# Mutating an antibody Fv against a DUF2098 protein

The target is a DUF2098 domain-containing protein from Methanobacteriales, possibly a single domain of it.

Target sequence: MDISSQLVLLEGKDVIFKWGEDGRQLEGKITKIHGKHNAFTAEYYDPELDAGAGTLVSFTNVARIDGNLVVFKK

Starting Fv, numbered sequentially along each chain: VH: QVQLPESGPRLVKPSETLSLTCSVSGESISSSRSGWTWIRQHPGKGLEWIGNIYPRGKTLYSPSLKTRLTISIDTSKNQFYLRLNSATAADTAVYYCARGGSDSDSPSFFIQGMDVWGQGTTVTVSS VL: DIVMTQSPLSLPVTPGEPASISCRSSQSDPYSNLNNKLDWYLQKPGQSPQLLIYLIILRASGVPDRFSGSGSGTYFTLKISRVEAEDVGVYYCMQRLKRYRTFGQGTKVEIK

Predicted starting complex, target first:
Amino acid sequence: MDISSQLVLLEGKDVIFKWGEDGRQLEGKITKIHGKHNAFTAEYYDPELDAGAGTLVSFTNVARIDGNLVVFKK
Amino acid sequence: QVQLPESGPRLVKPSETLSLTCSVSGESISSSRSGWTWIRQHPGKGLEWIGNIYPRGKTLYSPSLKTRLTISIDTSKNQFYLRLNSATAADTAVYYCARGGSDSDSPSFFIQGMDVWGQGTTVTVSS
Amino acid sequence: DIVMTQSPLSLPVTPGEPASISCRSSQSDPYSNLNNKLDWYLQKPGQSPQLLIYLIILRASGVPDRFSGSGSGTYFTLKISRVEAEDVGVYYCMQRLKRYRTFGQGTKVEIK
Repeated sequence: MDISSQLVLLEGKDVIFKWGEDGRQLEGKITKIHGKHNAFTAEYYDPELDAGAGTLVSFTNVARIDGNLVVFKK
Repeated sequence: QVQLPESGPRLVKPSETLSLTCSVSGESISSSRSGWTWIRQHPGKGLEWIGNIYPRGKTLYSPSLKTRLTISIDTSKNQFYLRLNSATAADTAVYYCARGGSDSDSPSFFIQGMDVWGQGTTVTVSS
Repeated sequence: DIVMTQSPLSLPVTPGEPASISCRSSQSDPYSNLNNKLDWYLQKPGQSPQLLIYLIILRASGVPDRFSGSGSGTYFTLKISRVEAEDVGVYYCMQRLKRYRTFGQGTKVEIK
């Protein structure tokens, strides 16, 4: 199953985001798939800000998915 | 409907502290869904970001203002504040407060820049 | 500091024609492949600024689909497919690529 199909299945689910293979893991959620833009909205807690944060991620910036672990390219 | 009126003195003398209040209505300022922002606009010029405060008190400050700048929050009053010490004529501007929050297409927060703005208040620093 | 440079600074337009505004950052974030934290604002005459586009491409609530954003790296574009008279004002890009925010100097759009 390709990455885009796996991301659609994770919409609305709790996930772990990892910024690169050696980066920090943060608990979060994929809140919306933007199919027309090949992108999704990620929500997570940012411990440096002590606050919630969100960002837009292109499907092409996802390196791999392993269950509920979503790893971004550096 | 979220509203963000700014208030405070319109005239500040040089070397004194510029102090402003943003009163938030229509949403709890302690919501983890939003960050709170000060921006200013000098006469005839563009927008300048001053700083952010998040509901649990963390701040981010513009590097050019950081040494004079304090942004604080009072959740019991649903307000956040700007203090800029040692005011000069260069601090004369329209000051805005703003919210960074969620959008209508996603319930997630902090994905937007500044989606709600106050009406702005003019502060003049002059003798 | 990241400097955001807009071009043009003044843009006279004819209603019904397309318009394009560019925004360039002096640097990219070396730890972000996402380049997704750039917003566009419009300040209409006598008004507070309003959000048009966030995260490079997403339209804010109530923003007409004639507005679109694009870009990556250090170069970003706001396009208006068919300018209307209500679109006059000053357009600002703002970067959030690092912890702090920087506005472009603004592009004044007016009917010629």

All structures and outcomes here are predictions from a structural model, plausible but never measured.

## Trial 1

Heavy Y54F + L60R + S106N comes out behind the parent, the starting Fv, in the prediction. In CDR-H2, heavy F54 and R60 still touch target L49, and F54 adds target A51. Heavy N106 only grazes target E43, which heavy S108 leaves. Charged arginine may suit the leucine neighbour poorly, though no mutation is isolated.

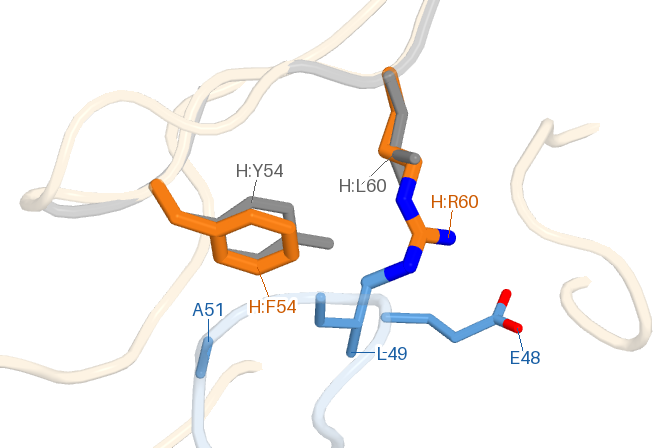
Heavy Y54F and L60R near target E48, L49 and A51, with old side chains gray, new ones orange and target residues blue. The close-ups each come from a single predicted structure, whose polar contacts are dashed; a bond that most other predictions lack is treated as absent in the text.

## Trial 2

With heavy S32G + R56H + F110R, predicted binding is reduced. Heavy R56 forms a salt bridge with target D50; histidine, shorter and mostly neutral, keeps only the packing, a plausible cost. Heavy positions 32 and 110 have no lasting target contact before or after.

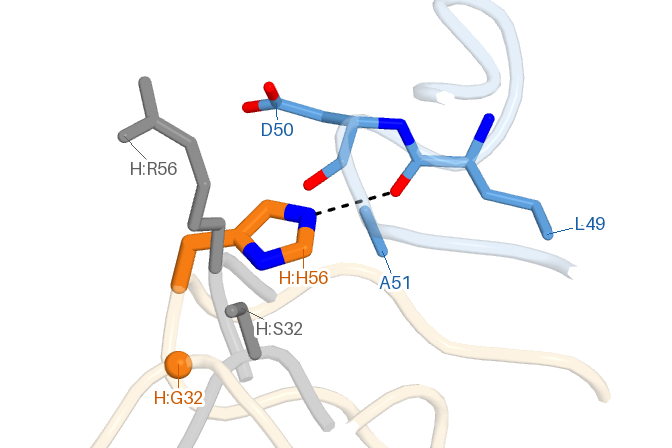
Heavy R56H and S32G, with target L49, D50 and A51.

## Trial 3

Light L34A + L55I falls behind in the prediction. Light L34 in CDR-L1 rests against target V57 and N61, and alanine reaches neither. In CDR-L2, light I55 keeps target L56 but gives up T55. Both mutations remove packing, so either could be responsible.

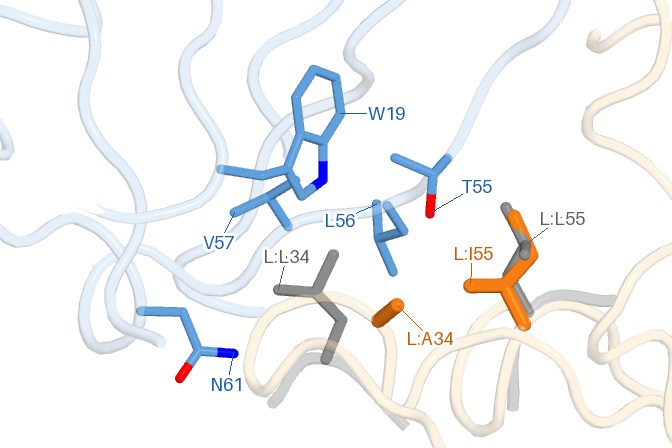
Light L34A and L55I, with target W19, T55, L56, V57 and N61.

## Trial 4

Heavy S106Y + light I57L improves predicted binding and becomes the parent. In CDR-H3, heavy S106 only brushes target T31, whereas tyrosine lies across the strand residues G28, K29, E43 and Y44. Heavy S104 also gains target T31 and a hydrogen bond to E43. Light L57 touches target H37 and L56 just as isoleucine does, so the broad aromatic ring is the likelier contributor.

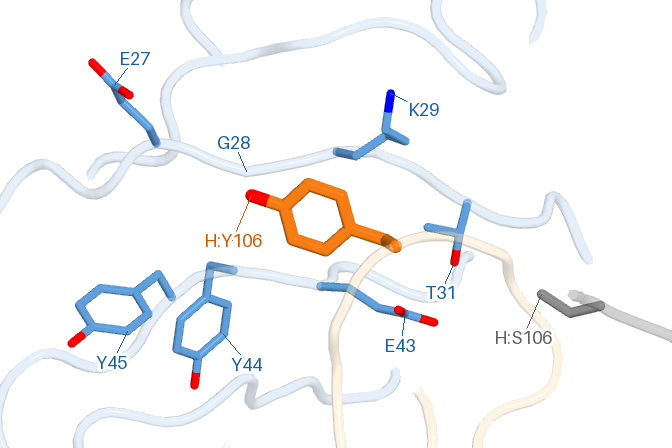
Heavy S106Y, with target E27, G28, K29, T31 and E43 to Y45.

## Trial 5

For heavy Y106D + light S32L, predicted binding is reduced. Aspartate gives up the ring's packing and merely skims target E43, which shares its negative charge. Heavy S104 and S108 lose packing too. Light position 32 stays clear of the target, which points to the missing tyrosine.

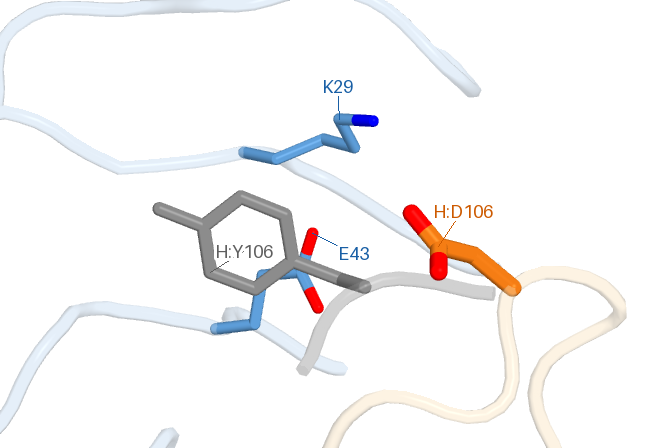
Heavy Y106D, with target K29 and E43.

## Trial 6

Heavy Y106R + F109L comes out behind in the prediction. Arginine is large, yet it only grazes target K32 and leaves the tyrosine's patch, suggesting that bulk alone is insufficient. Heavy L109 retains faint contact with target A51 and G52, where phenylalanine packs, and heavy S104 loses its hydrogen bond to target E43.

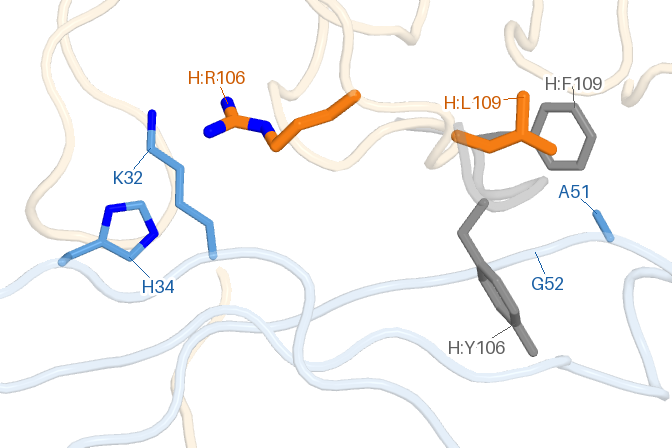
Heavy Y106R and F109L, with target K32, H34, A51 and G52.

## Trial 7

With heavy Y106V + light L55Q, predicted binding is sharply reduced. Valine reaches only target T31, so a small hydrophobic side chain seems a poor substitute for the ring. Light Q55 keeps target T55 and L56 and adds a hydrogen bond to the G54 backbone, although putting a polar group there could carry its own cost.

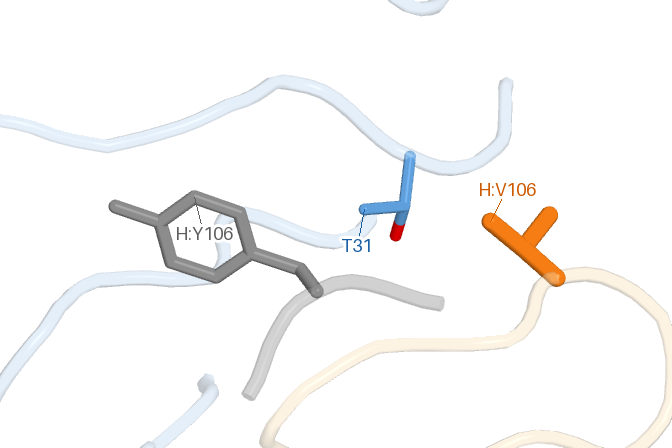
Heavy Y106V, with target T31.

## Trial 8

Light Y31E + K37R comes out ahead in the prediction and is carried forward. Light K37 in CDR-L1 touches target T55 and hydrogen-bonds to the G54 backbone. Arginine trades the T55 contact for a hydrogen bond to target Y44 while keeping G54, a span that suits its forked guanidinium group. Heavy F109 also gains a backbone hydrogen bond with target G52. Light position 31 makes no stable contact, so arginine is the more evident explanation.

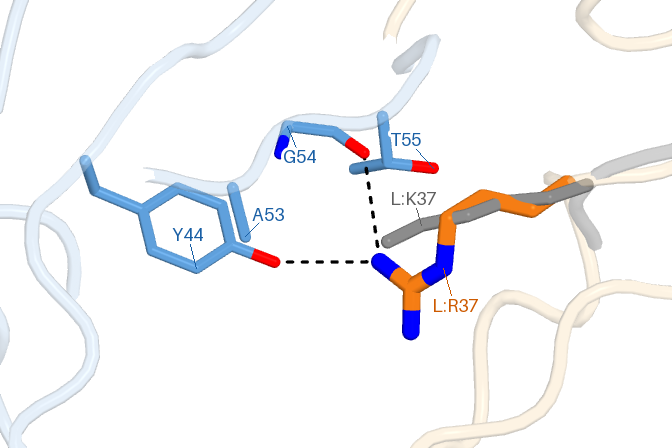
Light K37R, with target Y44, A53, G54 and T55.

## Trial 9

Heavy F110S + I111D + light N35E reduces predicted binding. Heavy I111 sits against target E43 and G54; aspartate, perhaps repelled by that glutamate, lies by target L49 and A53 as the pose shifts. Both new heavy residues form backbone hydrogen bonds with target G52, but heavy S104 and Y106 lose contacts. Light E35 only brushes target W19, Y44 and T55.

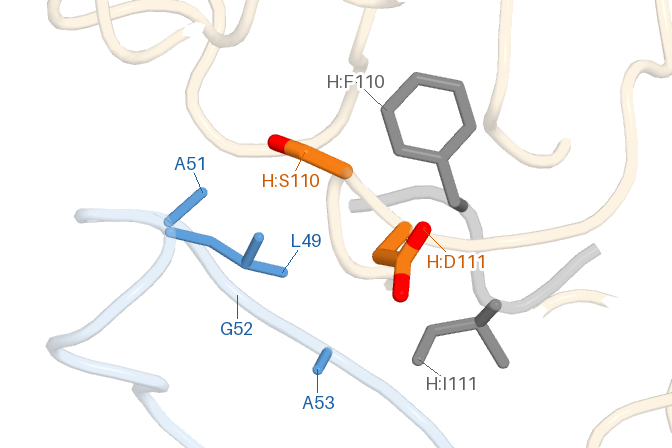
Heavy I111D and F110S, with target L49, A51, G52 and A53.

## Trial 10

After heavy K58R + F109L, predicted binding is essentially unchanged, and the parent stays. Heavy R58 meets target D50, where lysine only skims E48 and L49. Heavy L109 preserves both the packing against target A51 and the backbone hydrogen bond with G52. This tolerance suggests that Y106R was the costlier mutation in trial 6, though the parent differs.

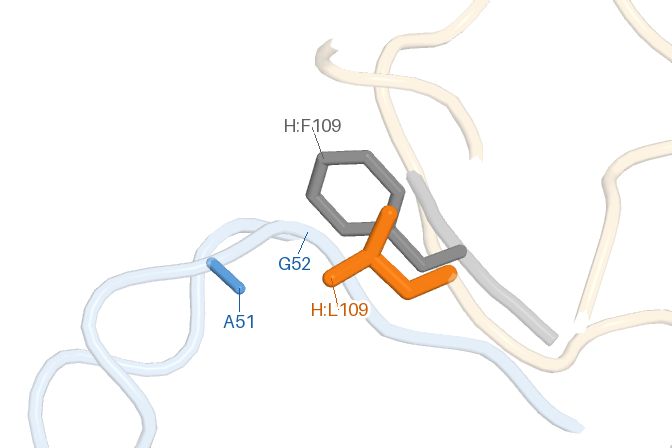
Heavy F109L, with target A51 and G52.

## Trial 11

Heavy L60A + P107Y ends up behind in the prediction. Alanine loses the hydrophobic contact with target L49. Heavy Y107 gains packing with target Y45 and G52 and a backbone hydrogen bond to G52, but neighbouring heavy Y106 loses its bond to the Y45 backbone. Either loss might outweigh the gains.

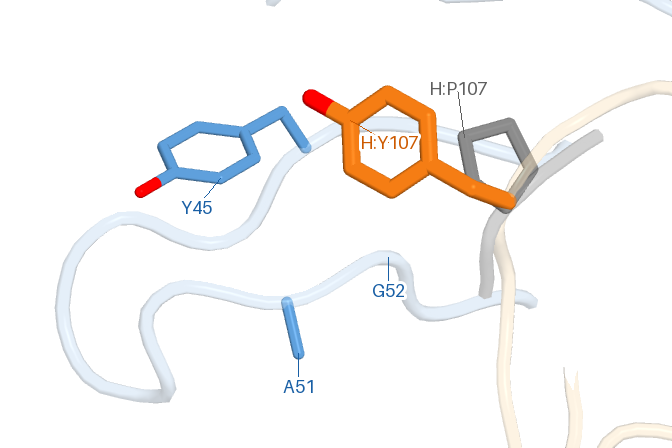
Heavy P107Y, with target Y45, A51 and G52.

## Trial 12

Heavy Y106D + light K98Q comes out far behind in the prediction. The tyrosine's packing and its hydrogen bond to the target Y45 backbone disappear, leaving aspartate faintly touching target K29. The pose shifts, and heavy S104 and S108 lose contacts. Light position 98 has no stable contact in either form, again implicating the lost ring.

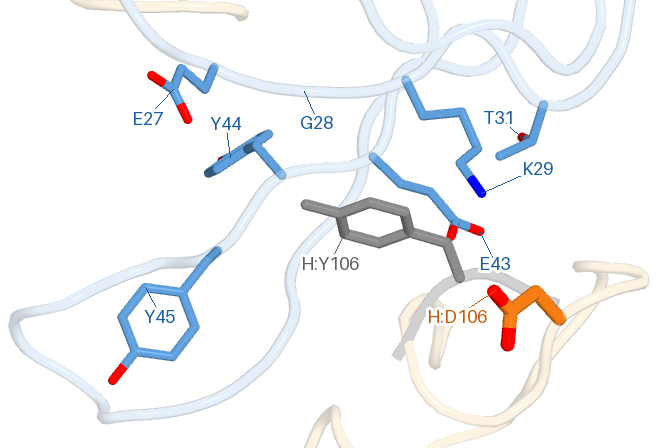
Heavy Y106D, with target E27, G28, K29, T31 and E43 to Y45.

## Trial 13

With heavy P107E + light N36T + R99E, predicted binding is reduced. Light T36 loses asparagine's packing and hydrogen bond at target L56. Reversing the charge at light position 99 in CDR-L3 removes a salt bridge with target E48. Heavy E107 makes only glancing contacts, and the pose shifts, so the cost cannot be assigned to one mutation.

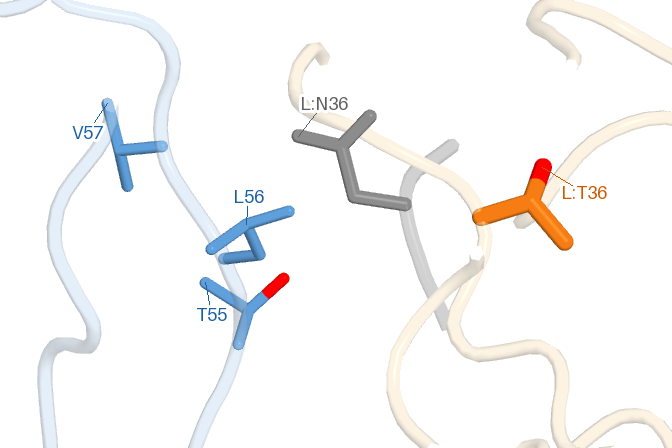
Light N36T, with target T55, L56 and V57.

## Trial 14

Heavy L60F + light N35E + R59E improves predicted binding and becomes the parent. Light N35 has no lasting contact, but glutamate lies against target W19, forms a salt bridge with R24 and hydrogen-bonds to Y44, despite the like charge of nearby D46. Light K98 now pairs with target D46, while heavy R56 loses its bridge to target D50. Heavy F60 keeps target L49, and light E59 stays off the target. E35 looks the likeliest contributor, though its weak engagement in trial 9 suggests it depends on the pose.

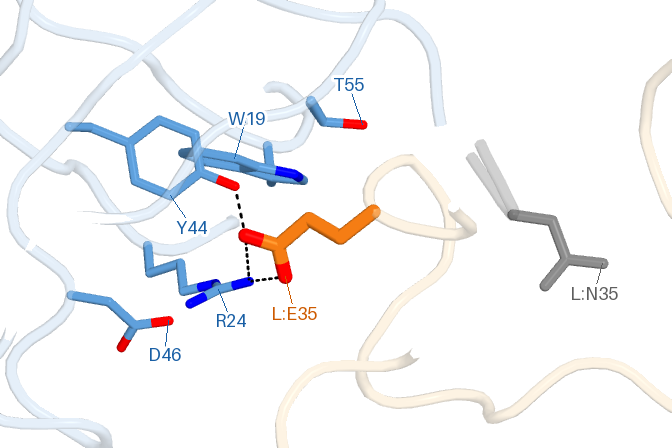
Light N35E, with target W19, R24, Y44, D46 and T55.

## Trial 15

Heavy F110S + Q112L comes out behind in the prediction. Neither CDR-H3 position holds a target contact before or after. Elsewhere, heavy Y54 loses target A51 and light E59 gains a salt bridge with target K36. The contacts do not explain the result; an effect on loop shape is possible.

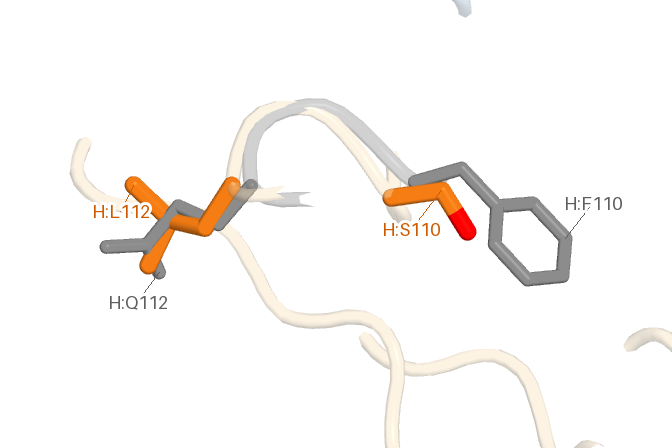
Heavy F110S and Q112L, with no target residue close enough to draw.

## Trial 16

Light L34F + I56L leaves predicted binding about unchanged, so the parent is kept. Light F34 retains target N61 and F72 and adds W19 and K73, but loses leucine's backbone hydrogen bond to target T55, perhaps an even trade. Light position 56 remains out of contact.

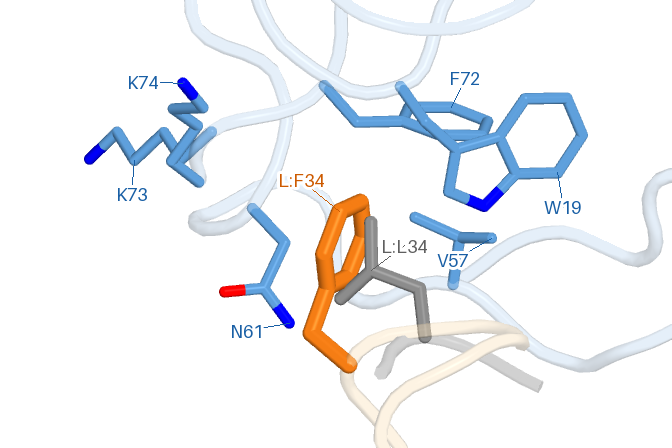
Light L34F, with target W19, V57, N61 and F72 to K74.

## The final design

The best design comes from trial 14 and is far ahead of the start in the prediction, with a confidently modelled interface. It carries heavy L60F + S106Y and light Y31E + N35E + K37R + I57L + R59E.

Final sequence: VH: QVQLPESGPRLVKPSETLSLTCSVSGESISSSRSGWTWIRQHPGKGLEWIGNIYPRGKTFYSPSLKTRLTISIDTSKNQFYLRLNSATAADTAVYYCARGGSDSDYPSFFIQGMDVWGQGTTVTVSS VL: DIVMTQSPLSLPVTPGEPASISCRSSQSDPESNLENRLDWYLQKPGQSPQLLIYLILLEASGVPDRFSGSGSGTYFTLKISRVEAEDVGVYYCMQRLKRYRTFGQGTKVEIK

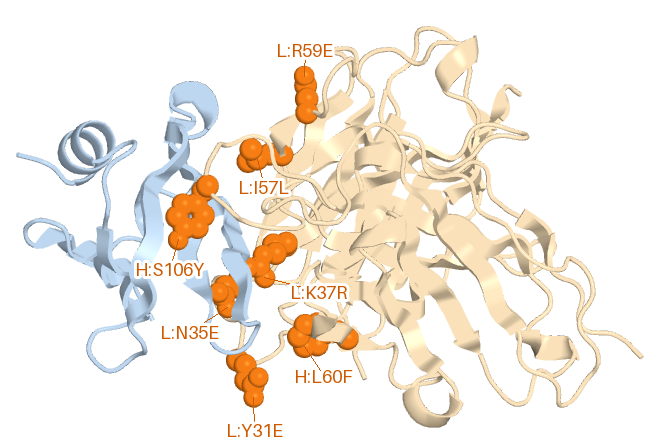
The final complex, with the target pale blue, the binder pale orange and side chains that differ from the start as orange spheres.

## What this target wants

The predictions most consistently favor tyrosine at heavy 106, covering target G28, K29, E43 and Y44 and hydrogen-bonding to the E27 and Y45 backbones. Around it, heavy S104 and S108 offer hydroxyls to target E43, heavy I111 supplies packing, and heavy 109 accepts phenylalanine or leucine beside target A51 and G52.

On the light chain, the predictions favor R37 linking target Y44 and G54, E35 facing target R24, and positive charge near target D46 and E48, finally supplied by light K98. Sizeable hydrophobic residues suit the rest: leucine or phenylalanine at light 34 and heavy 60, and leucines at light 55, 57 and 58 around target L56.

They disfavor replacing heavy Y106 with aspartate, arginine or valine, trimming light 34 or heavy 60 to alanine, and placing acids at heavy 111 or light 99, near the target's own acids. Heavy F110 seems worth keeping despite its lack of contact, since every variant replacing it falls behind. Mutations always come in combination here, so each of these preferences is an inference.